The binder, an antibody Fv, covers a surface of short helices and connecting loops on a DNA-binding protein from Phycisphaerales. This surface mixes nonpolar side chains, charged groups and exposed backbone.

Target sequence: MSSTSLGGPIPAESFARQVAEQALAEFLRRGVISPEFLDTSSAATYLGMSRQWLEIARHKGEGPPYTKLSDAKGGAVRYRRSDLDAFMAERRVGGARR

Starting design: VH: QVQLVESGGGLVQPGGSLRLSCAASGLPISKLVLNWVRQAPGKGLEWVSVITLGGYTFYADSVKGRFTISRHNSKNTLYLEMNSLRPEDTAVYYCARSDSDKGGGMDVWGQGTTVTVSS VL: DIQLTQSPSSLSASVGDRVTITCQASQDIYKFLNWYQQKPGKAPKLLIYDASTLHTGVPSRFSASGSGTDFTFTISSLQPEDIATYYCQHIFGFPGDGYTFGGGTKVEIK

Residues are numbered sequentially along each chain, not by an antibody scheme. Binder residues carry a heavy-chain or light-chain label, and all others belong to the target. Every structure and effect here comes from comparing computed models, not from measurement.

Q: Heavy-chain Val33 rests against target Thr45, and light-chain Tyr30 hydrogen-bonds to Lys60. How do heavy-chain V33Q and light-chain Y30F fare together?

A: The pair is computed to be strongly unfavorable, and the starting design remains the current lead. The mutant has no reliable binding geometry. Glutamine may be too long and polar beside Thr45, and phenylalanine lacks the hydroxyl that reaches Lys60, but the effects cannot be separated.

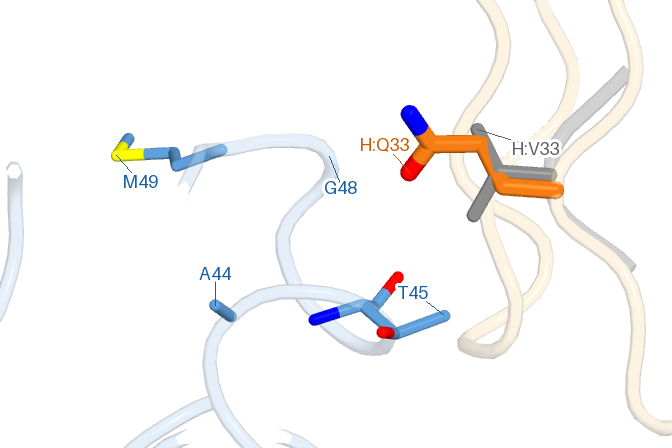
Heavy-chain V33Q near target Thr45 and Gly48, with the old side chain gray, the new one orange and target residues blue. These views use one predicted model apiece and draw its polar contacts as dashes; a bond that most other predictions lack is treated as absent in the text.

Q: Heavy-chain Gly54 makes a backbone hydrogen bond with target Tyr46. Light-chain Phe32 contacts Gln52, Trp53 and Ile56; light-chain Gly93 grazes Met49 and Trp53; and light-chain Phe94 lies against Met49, Trp53, Phe87, Met88 and Arg91. What follows from heavy-chain G54H with light-chain F32N, G93Y and F94M?

A: This mutant is computed to be strongly unfavorable and is set aside. The model cannot place it with confidence. Two aromatic contacts change while two glycines gain bulky rings, so no single cause stands out.

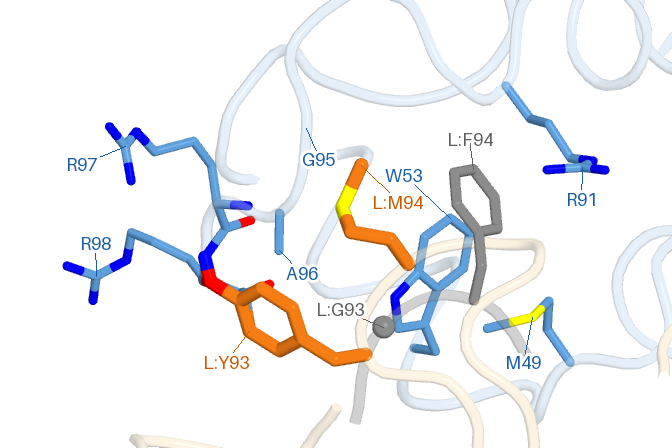
Light-chain F94M and G93Y near target Met49, Trp53 and Arg91.

Q: Heavy-chain Gly55 brushes target Arg98. Heavy-chain Ser100, in CDR-H3, hydrogen-bonds to Thr45 and the backbones of Ser41 and Arg51, and nestles against Ala44 and Ser50. What do heavy-chain G55W and S100D do?

A: They are computed to be highly unfavorable and are dropped. No dependable complex emerges. Aspartate probably fits poorly where a small neutral hydroxyl is closely surrounded, though tryptophan could also disturb CDR-H2.

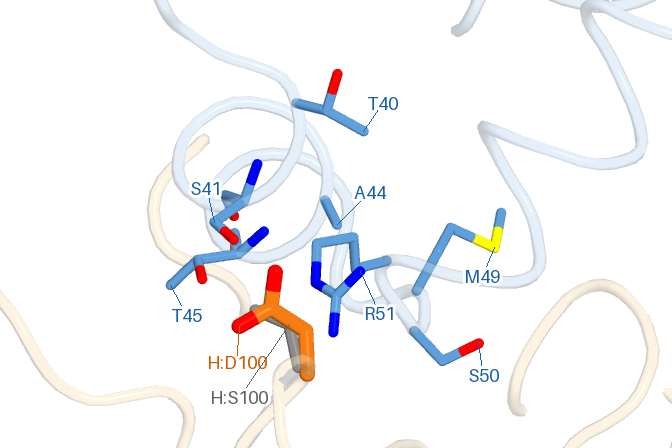
Heavy-chain S100D, overlaid on the earlier design's pose, near target Ser41, Thr45 and Arg51.

Q: With heavy-chain Ser100 in that same niche and light-chain Phe94 on the patch around target Met49 and Phe87, what about heavy-chain S100Y plus light-chain F94Y?

A: Again the result is computed to be strongly unfavorable, with no trustworthy placement, so the current lead stays. Light-chain position 94 gains only a hydroxyl, which makes the large ring in the serine's niche the likelier problem.

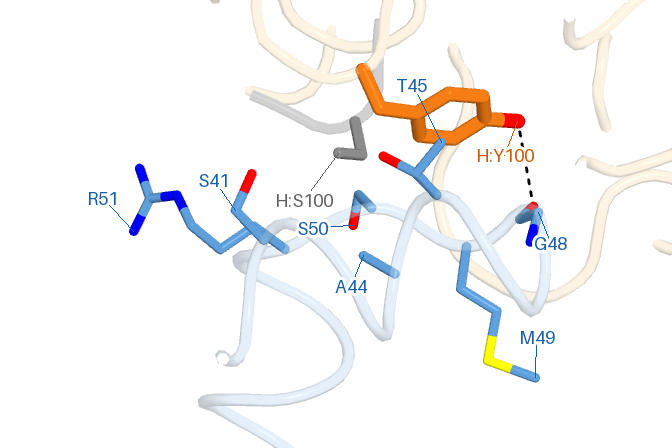
Heavy-chain S100Y near target Ser41, Ala44, Thr45 and Ser50.

Q: Heavy-chain Asp101 hydrogen-bonds to target Ser41 and forms a salt bridge with Arg51, while light-chain Tyr30 bonds to Lys60. How does heavy-chain D101T with light-chain Y30S compare?

A: It is computed to be unfavorable and is not kept. The threonine only skims Ser41, and the serine only skims Ile56. Losing the charge pair with Arg51 plausibly matters, although the Lys60 bond disappears too.

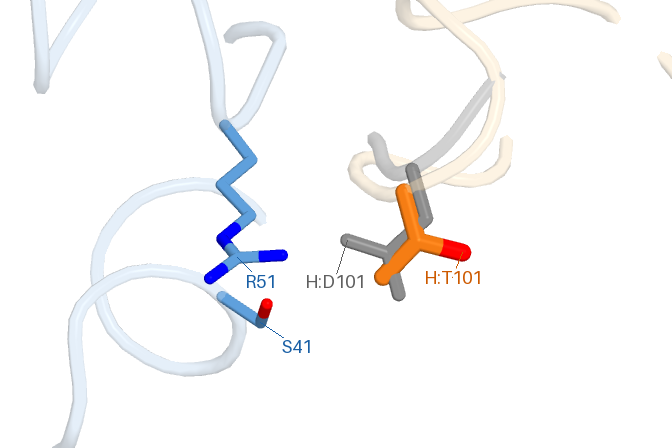
Heavy-chain D101T beside target Ser41 and Arg51.

Q: Heavy-chain Leu53 leans on target Thr45 and Tyr46, and its backbone bonds to that of Thr45. Heavy-chain Gly54 bonds likewise to Tyr46. What is the effect of heavy-chain L53N and G54I?

A: The change is computed to be very unfavorable and is discarded. Its docking is uncertain. Asparagine gives up a nonpolar contact, and branched isoleucine may not allow the backbone shape that glycine adopts.

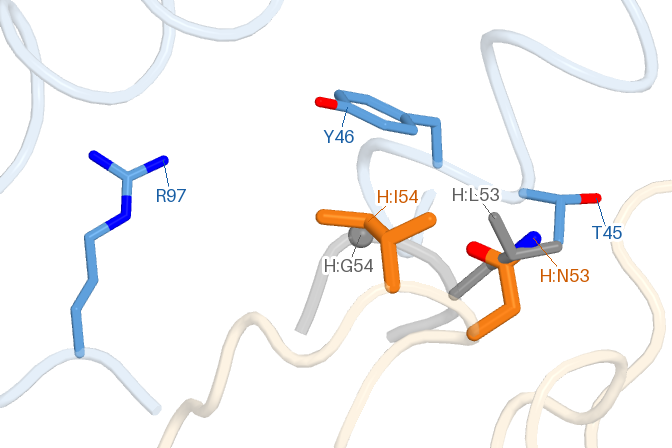
Heavy-chain L53N and G54I beside target Thr45 and Tyr46.

Q: Heavy-chain Tyr56 hydrogen-bonds to target Asp85 and, with heavy-chain Phe58, covers Met88. Light-chain Gly93 lightly touches Met49 and Trp53. What happens with heavy-chain Y56G and F58V plus light-chain G93R?

A: Computed to be strongly unfavorable, this mutant is also left behind. It settles into no credible arrangement. Removing both rings probably uncovers Met88, and the long arginine may add crowding.

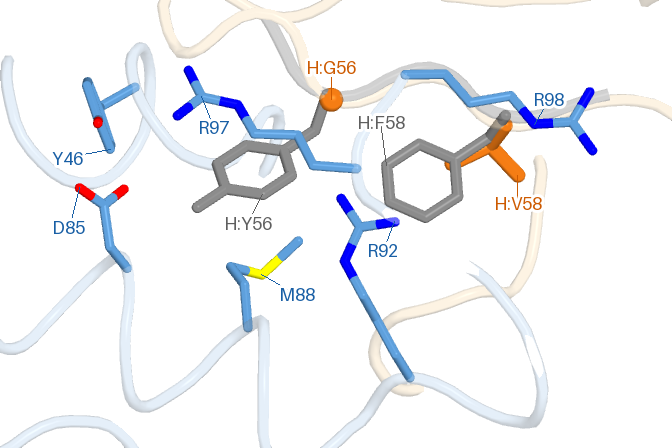
Heavy-chain Y56G and F58V, overlaid on the earlier design's pose, near target Asp85 and Met88.

Q: Heavy-chain Ile29 has no lasting target contact, heavy-chain Leu53 meets target Thr45 and Tyr46, and heavy-chain Tyr56 meets Asp85 and Met88. How do heavy-chain I29V, L53P and Y56F perform?

A: The combination is computed to be favorable and becomes the current lead. Heavy-chain Val29 stays off the target. The proline keeps both side-chain contacts but loses the backbone bond, having no amide hydrogen. The phenylalanine gives up Asp85 and lies against Tyr46, Leu47 and Met88, while heavy-chain Val33 now also reaches Gly48. Better nonpolar packing may outweigh the lost hydrogen bonds, though no substitution is tested alone.

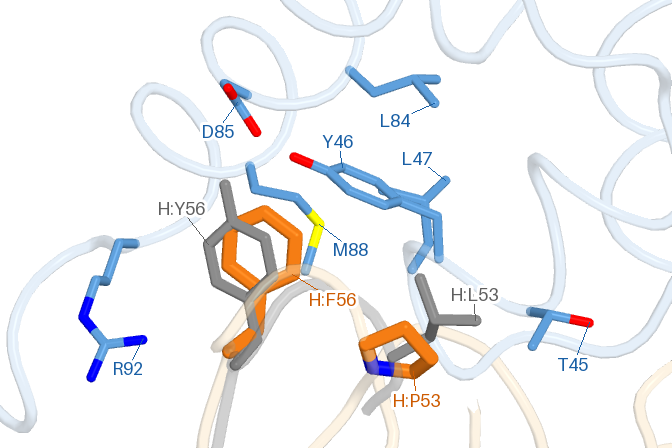
Heavy-chain Y56F and L53P near target Thr45, Tyr46, Leu47 and Met88.

Q: Heavy-chain Val33 sits on target Thr45 and Gly48, light-chain Asp50 grazes Gln52, and light-chain Tyr99 hydrogen-bonds to the Gly48 backbone. What comes of heavy-chain V33P with light-chain D50Q and Y99F?

A: These substitutions are computed to be unfavorable and are not carried forward. The glutamine gains a hydrogen bond to Gln52, but the proline retains only Thr45, the phenylalanine cannot bond to Gly48, and light-chain Pro95 loses Met49. A looser hold on the Gly48 loop is the likely cost.

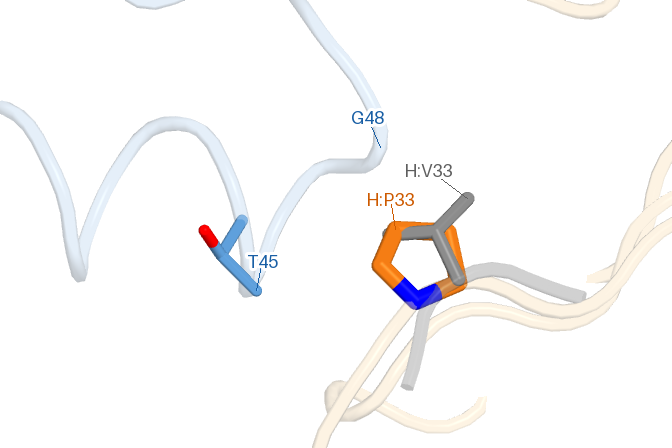
Heavy-chain V33P beside target Thr45 and Gly48.

Q: Heavy-chain Gly104 just reaches target Ser50, and light-chain Tyr30 bonds to Lys60. What about heavy-chain G104A and light-chain Y30D?

A: This pair is computed to be favorable, and both join the current lead. The alanine's methyl group settles against Ser50, perhaps filling a small gap. The aspartate only brushes Ile56 and makes no bond to Lys60 in this model, although attraction to the nearby lysine could help.

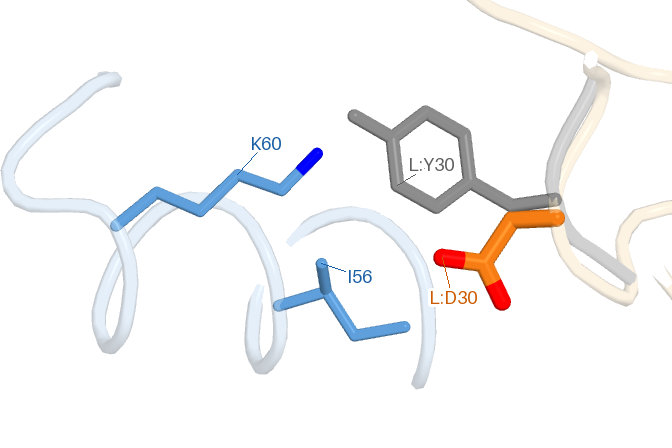
Light-chain Y30D near target Ile56 and Lys60.

Q: Light-chain Phe32 lies against target Gln52, Trp53 and Ile56, and light-chain Asp50 now rests on Gln52. How do light-chain F32I and D50Q fare?

A: The effect is computed to be about neutral, so the current lead is unchanged. The isoleucine keeps Gln52 and Trp53 but loses Ile56, which light-chain Asp30 picks up. The glutamine again hydrogen-bonds to Gln52. Either both substitutions are tolerated or their effects cancel.

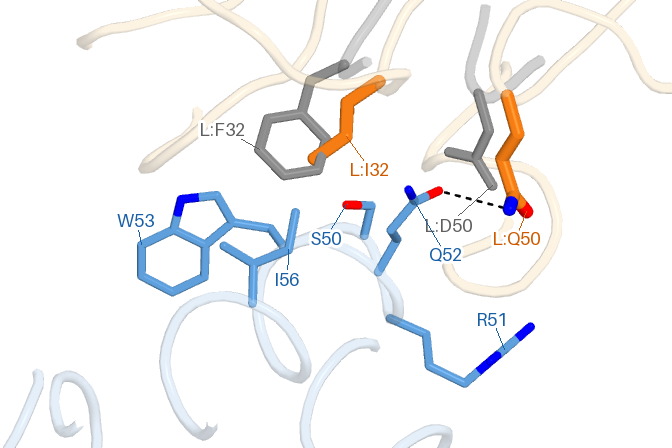
Light-chain F32I and D50Q near target Gln52, Trp53 and Ile56.

Q: Heavy-chain Thr52 hydrogen-bonds to the backbone of target Tyr46 and touches Leu47 and Gly48. Heavy-chain Gly103 skims Ser50. What do heavy-chain T52F and G103A bring?

A: The mutant is computed to be strongly unfavorable and is dropped. Its position on the target is unresolved. Phenylalanine removes the hydroxyl and probably crowds the target backbone, though the alanine may also strain CDR-H3.

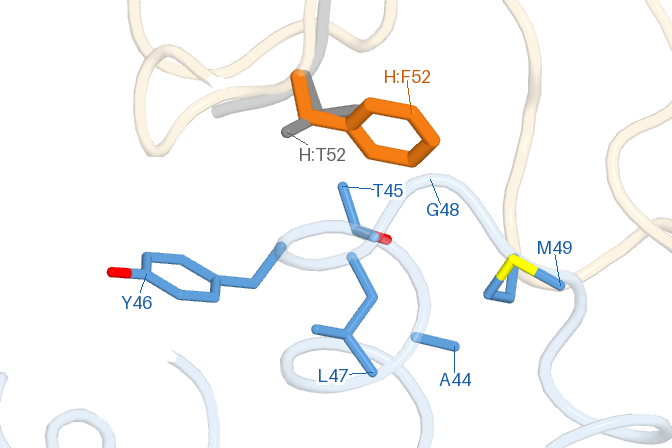
Heavy-chain T52F, overlaid on the earlier design's pose, near target Tyr46, Leu47 and Gly48.

Q: Heavy-chain Pro53 contacts target Thr45 and Tyr46. In CDR-L3, light-chain Phe92 has no steady contact, light-chain Gly93 grazes Met49 and Trp53, and light-chain Phe94 meets Met49, Phe87, Met88 and Arg91. What results from heavy-chain P53V with light-chain F92G, G93N and F94E?

A: Together they are computed to be favorable, and all enter the current lead. The valine restores the backbone bond to Thr45 and keeps the packing. The glycine brushes Met49, the asparagine's backbone bonds to Trp53, and the glutamate forms a salt bridge with Arg91.

Elsewhere, heavy-chain Phe56 trades Leu47 for Arg98, light-chain Asp30 meets Ile56, light-chain Ile91 meets Ser50, and light-chain Phe32 leaves Gln52. The new polar bonds plausibly drive the gain, while light-chain Pro95 covers the nonpolar patch that the ring vacates.

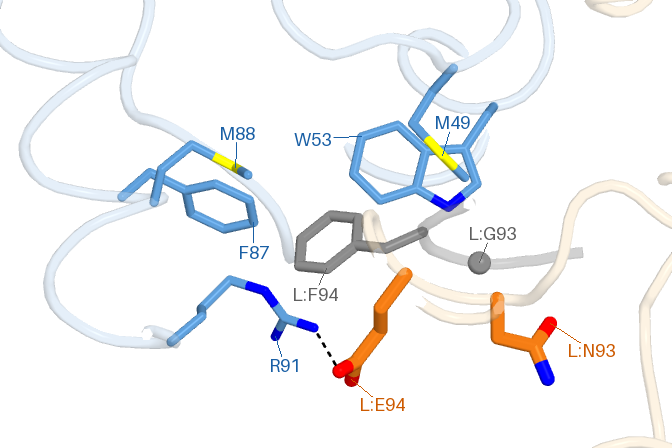
Light-chain F94E and G93N near target Met49, Trp53 and Arg91.

Q: Heavy-chain Val53 and Gly54 make backbone bonds with target Thr45 and Tyr46, respectively. How do heavy-chain V53I and G54S compare?

A: They are computed to be strongly unfavorable and are not kept. Both residues still touch the target, but their backbone bonds vanish, and heavy-chain Thr52 loses its hold on Tyr46, Leu47 and Gly48. Heavy-chain Ala104 gains Met49. Since heavy-chain position 53 accepts leucine, proline and valine, losing the glycine is the likelier cause.

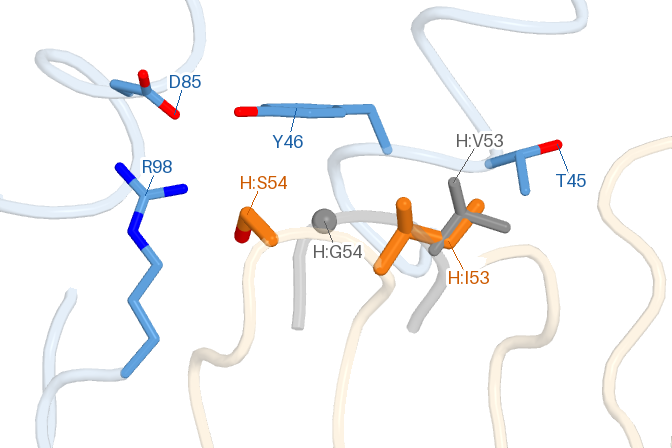
Heavy-chain V53I and G54S beside target Thr45 and Tyr46.

Q: Heavy-chain Gly55 lightly touches target Arg97 and Arg98, and heavy-chain Ala104 sits on Ser50. What is the effect of heavy-chain G55A and A104F?

A: It is computed to be unfavorable, and the current lead stands. The new alanine has no steady contact, while the phenylalanine spreads over Gly48, Met49 and Ser50. Heavy-chain Ser100 swaps its backbone partner Ser41 for Thr45 and Met49, heavy-chain Val33 loses Gly48, and light-chain Asp30 loses Ile56. The ring may displace its neighbors, though the alanine could contribute.

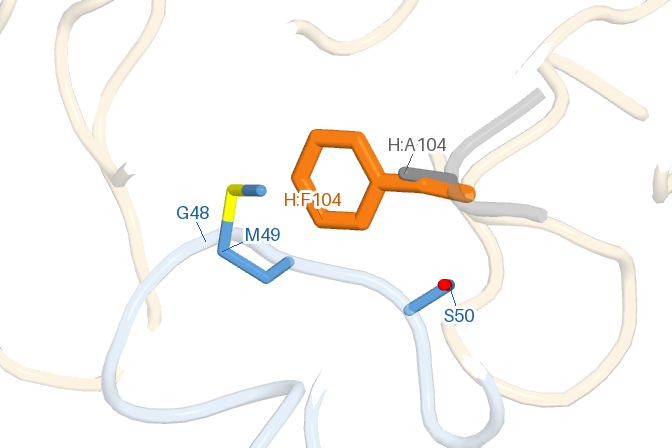
Heavy-chain A104F near target Gly48, Met49 and Ser50.

Q: Heavy-chain Thr52 bonds to the backbone of target Tyr46, and heavy-chain Phe56 contacts Tyr46, Met88 and Arg98. What happens with heavy-chain T52H and F56I?

A: This mutant is computed to be highly unfavorable and is discarded. No convincing complex forms in the model. Histidine is probably too bulky for the threonine's place, and isoleucine lacks the ring's broad face.

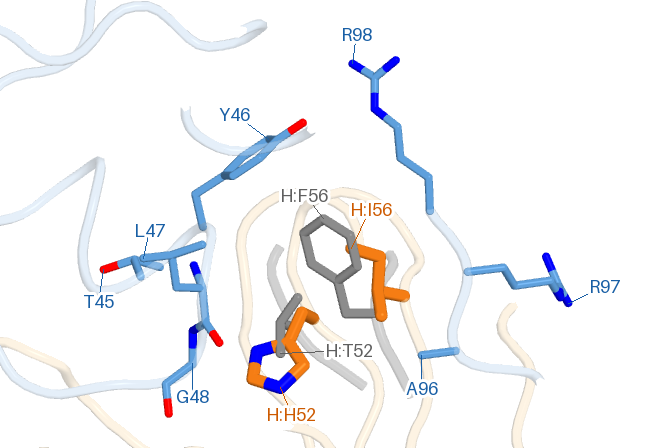
Heavy-chain T52H and F56I, overlaid on the earlier design's pose, near target Tyr46, Leu47 and Arg98.

The best design overall carries heavy-chain I29V, L53V, Y56F and G104A with light-chain Y30D, F92G, G93N and F94E. It is computed to be far more favorable than the start, with a confidently predicted interface in which light-chain Asp30 forms a salt bridge with target Lys60.

Final design: VH: QVQLVESGGGLVQPGGSLRLSCAASGLPVSKLVLNWVRQAPGKGLEWVSVITVGGFTFYADSVKGRFTISRHNSKNTLYLEMNSLRPEDTAVYYCARSDSDKGAGMDVWGQGTTVTVSS VL: DIQLTQSPSSLSASVGDRVTITCQASQDIDKFLNWYQQKPGKAPKLLIYDASTLHTGVPSRFSASGSGTDFTFTISSLQPEDIATYYCQHIGNEPGDGYTFGGGTKVEIK

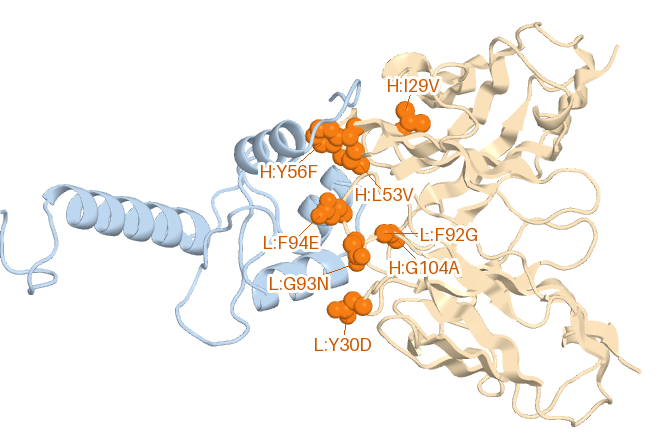
The final complex, with the target pale blue, the binder pale orange and side chains that differ from the start as orange spheres.

Although the substitutions all come in groups, the predictions favor a close fit along the target stretch from Ser41 to Arg51. That means heavy-chain Thr52 and Gly54 for backbone recognition, compact nonpolar residues at heavy-chain positions 33, 53 and 104, a small hydroxyl at heavy-chain position 100, and light-chain Tyr99 reaching Gly48.

They also favor aromatic rings at heavy-chain positions 56 and 58 over Met88, with light-chain Pro95 and a nonpolar light-chain residue 32 around Trp53. Acidic side chains at heavy-chain position 101 and light-chain positions 30 and 94 complement Arg51, Lys60 and Arg91, respectively. The models argue against bulk at heavy-chain positions 52, 100 and 104, any side chain at heavy-chain position 54, and removing the rings over Met88.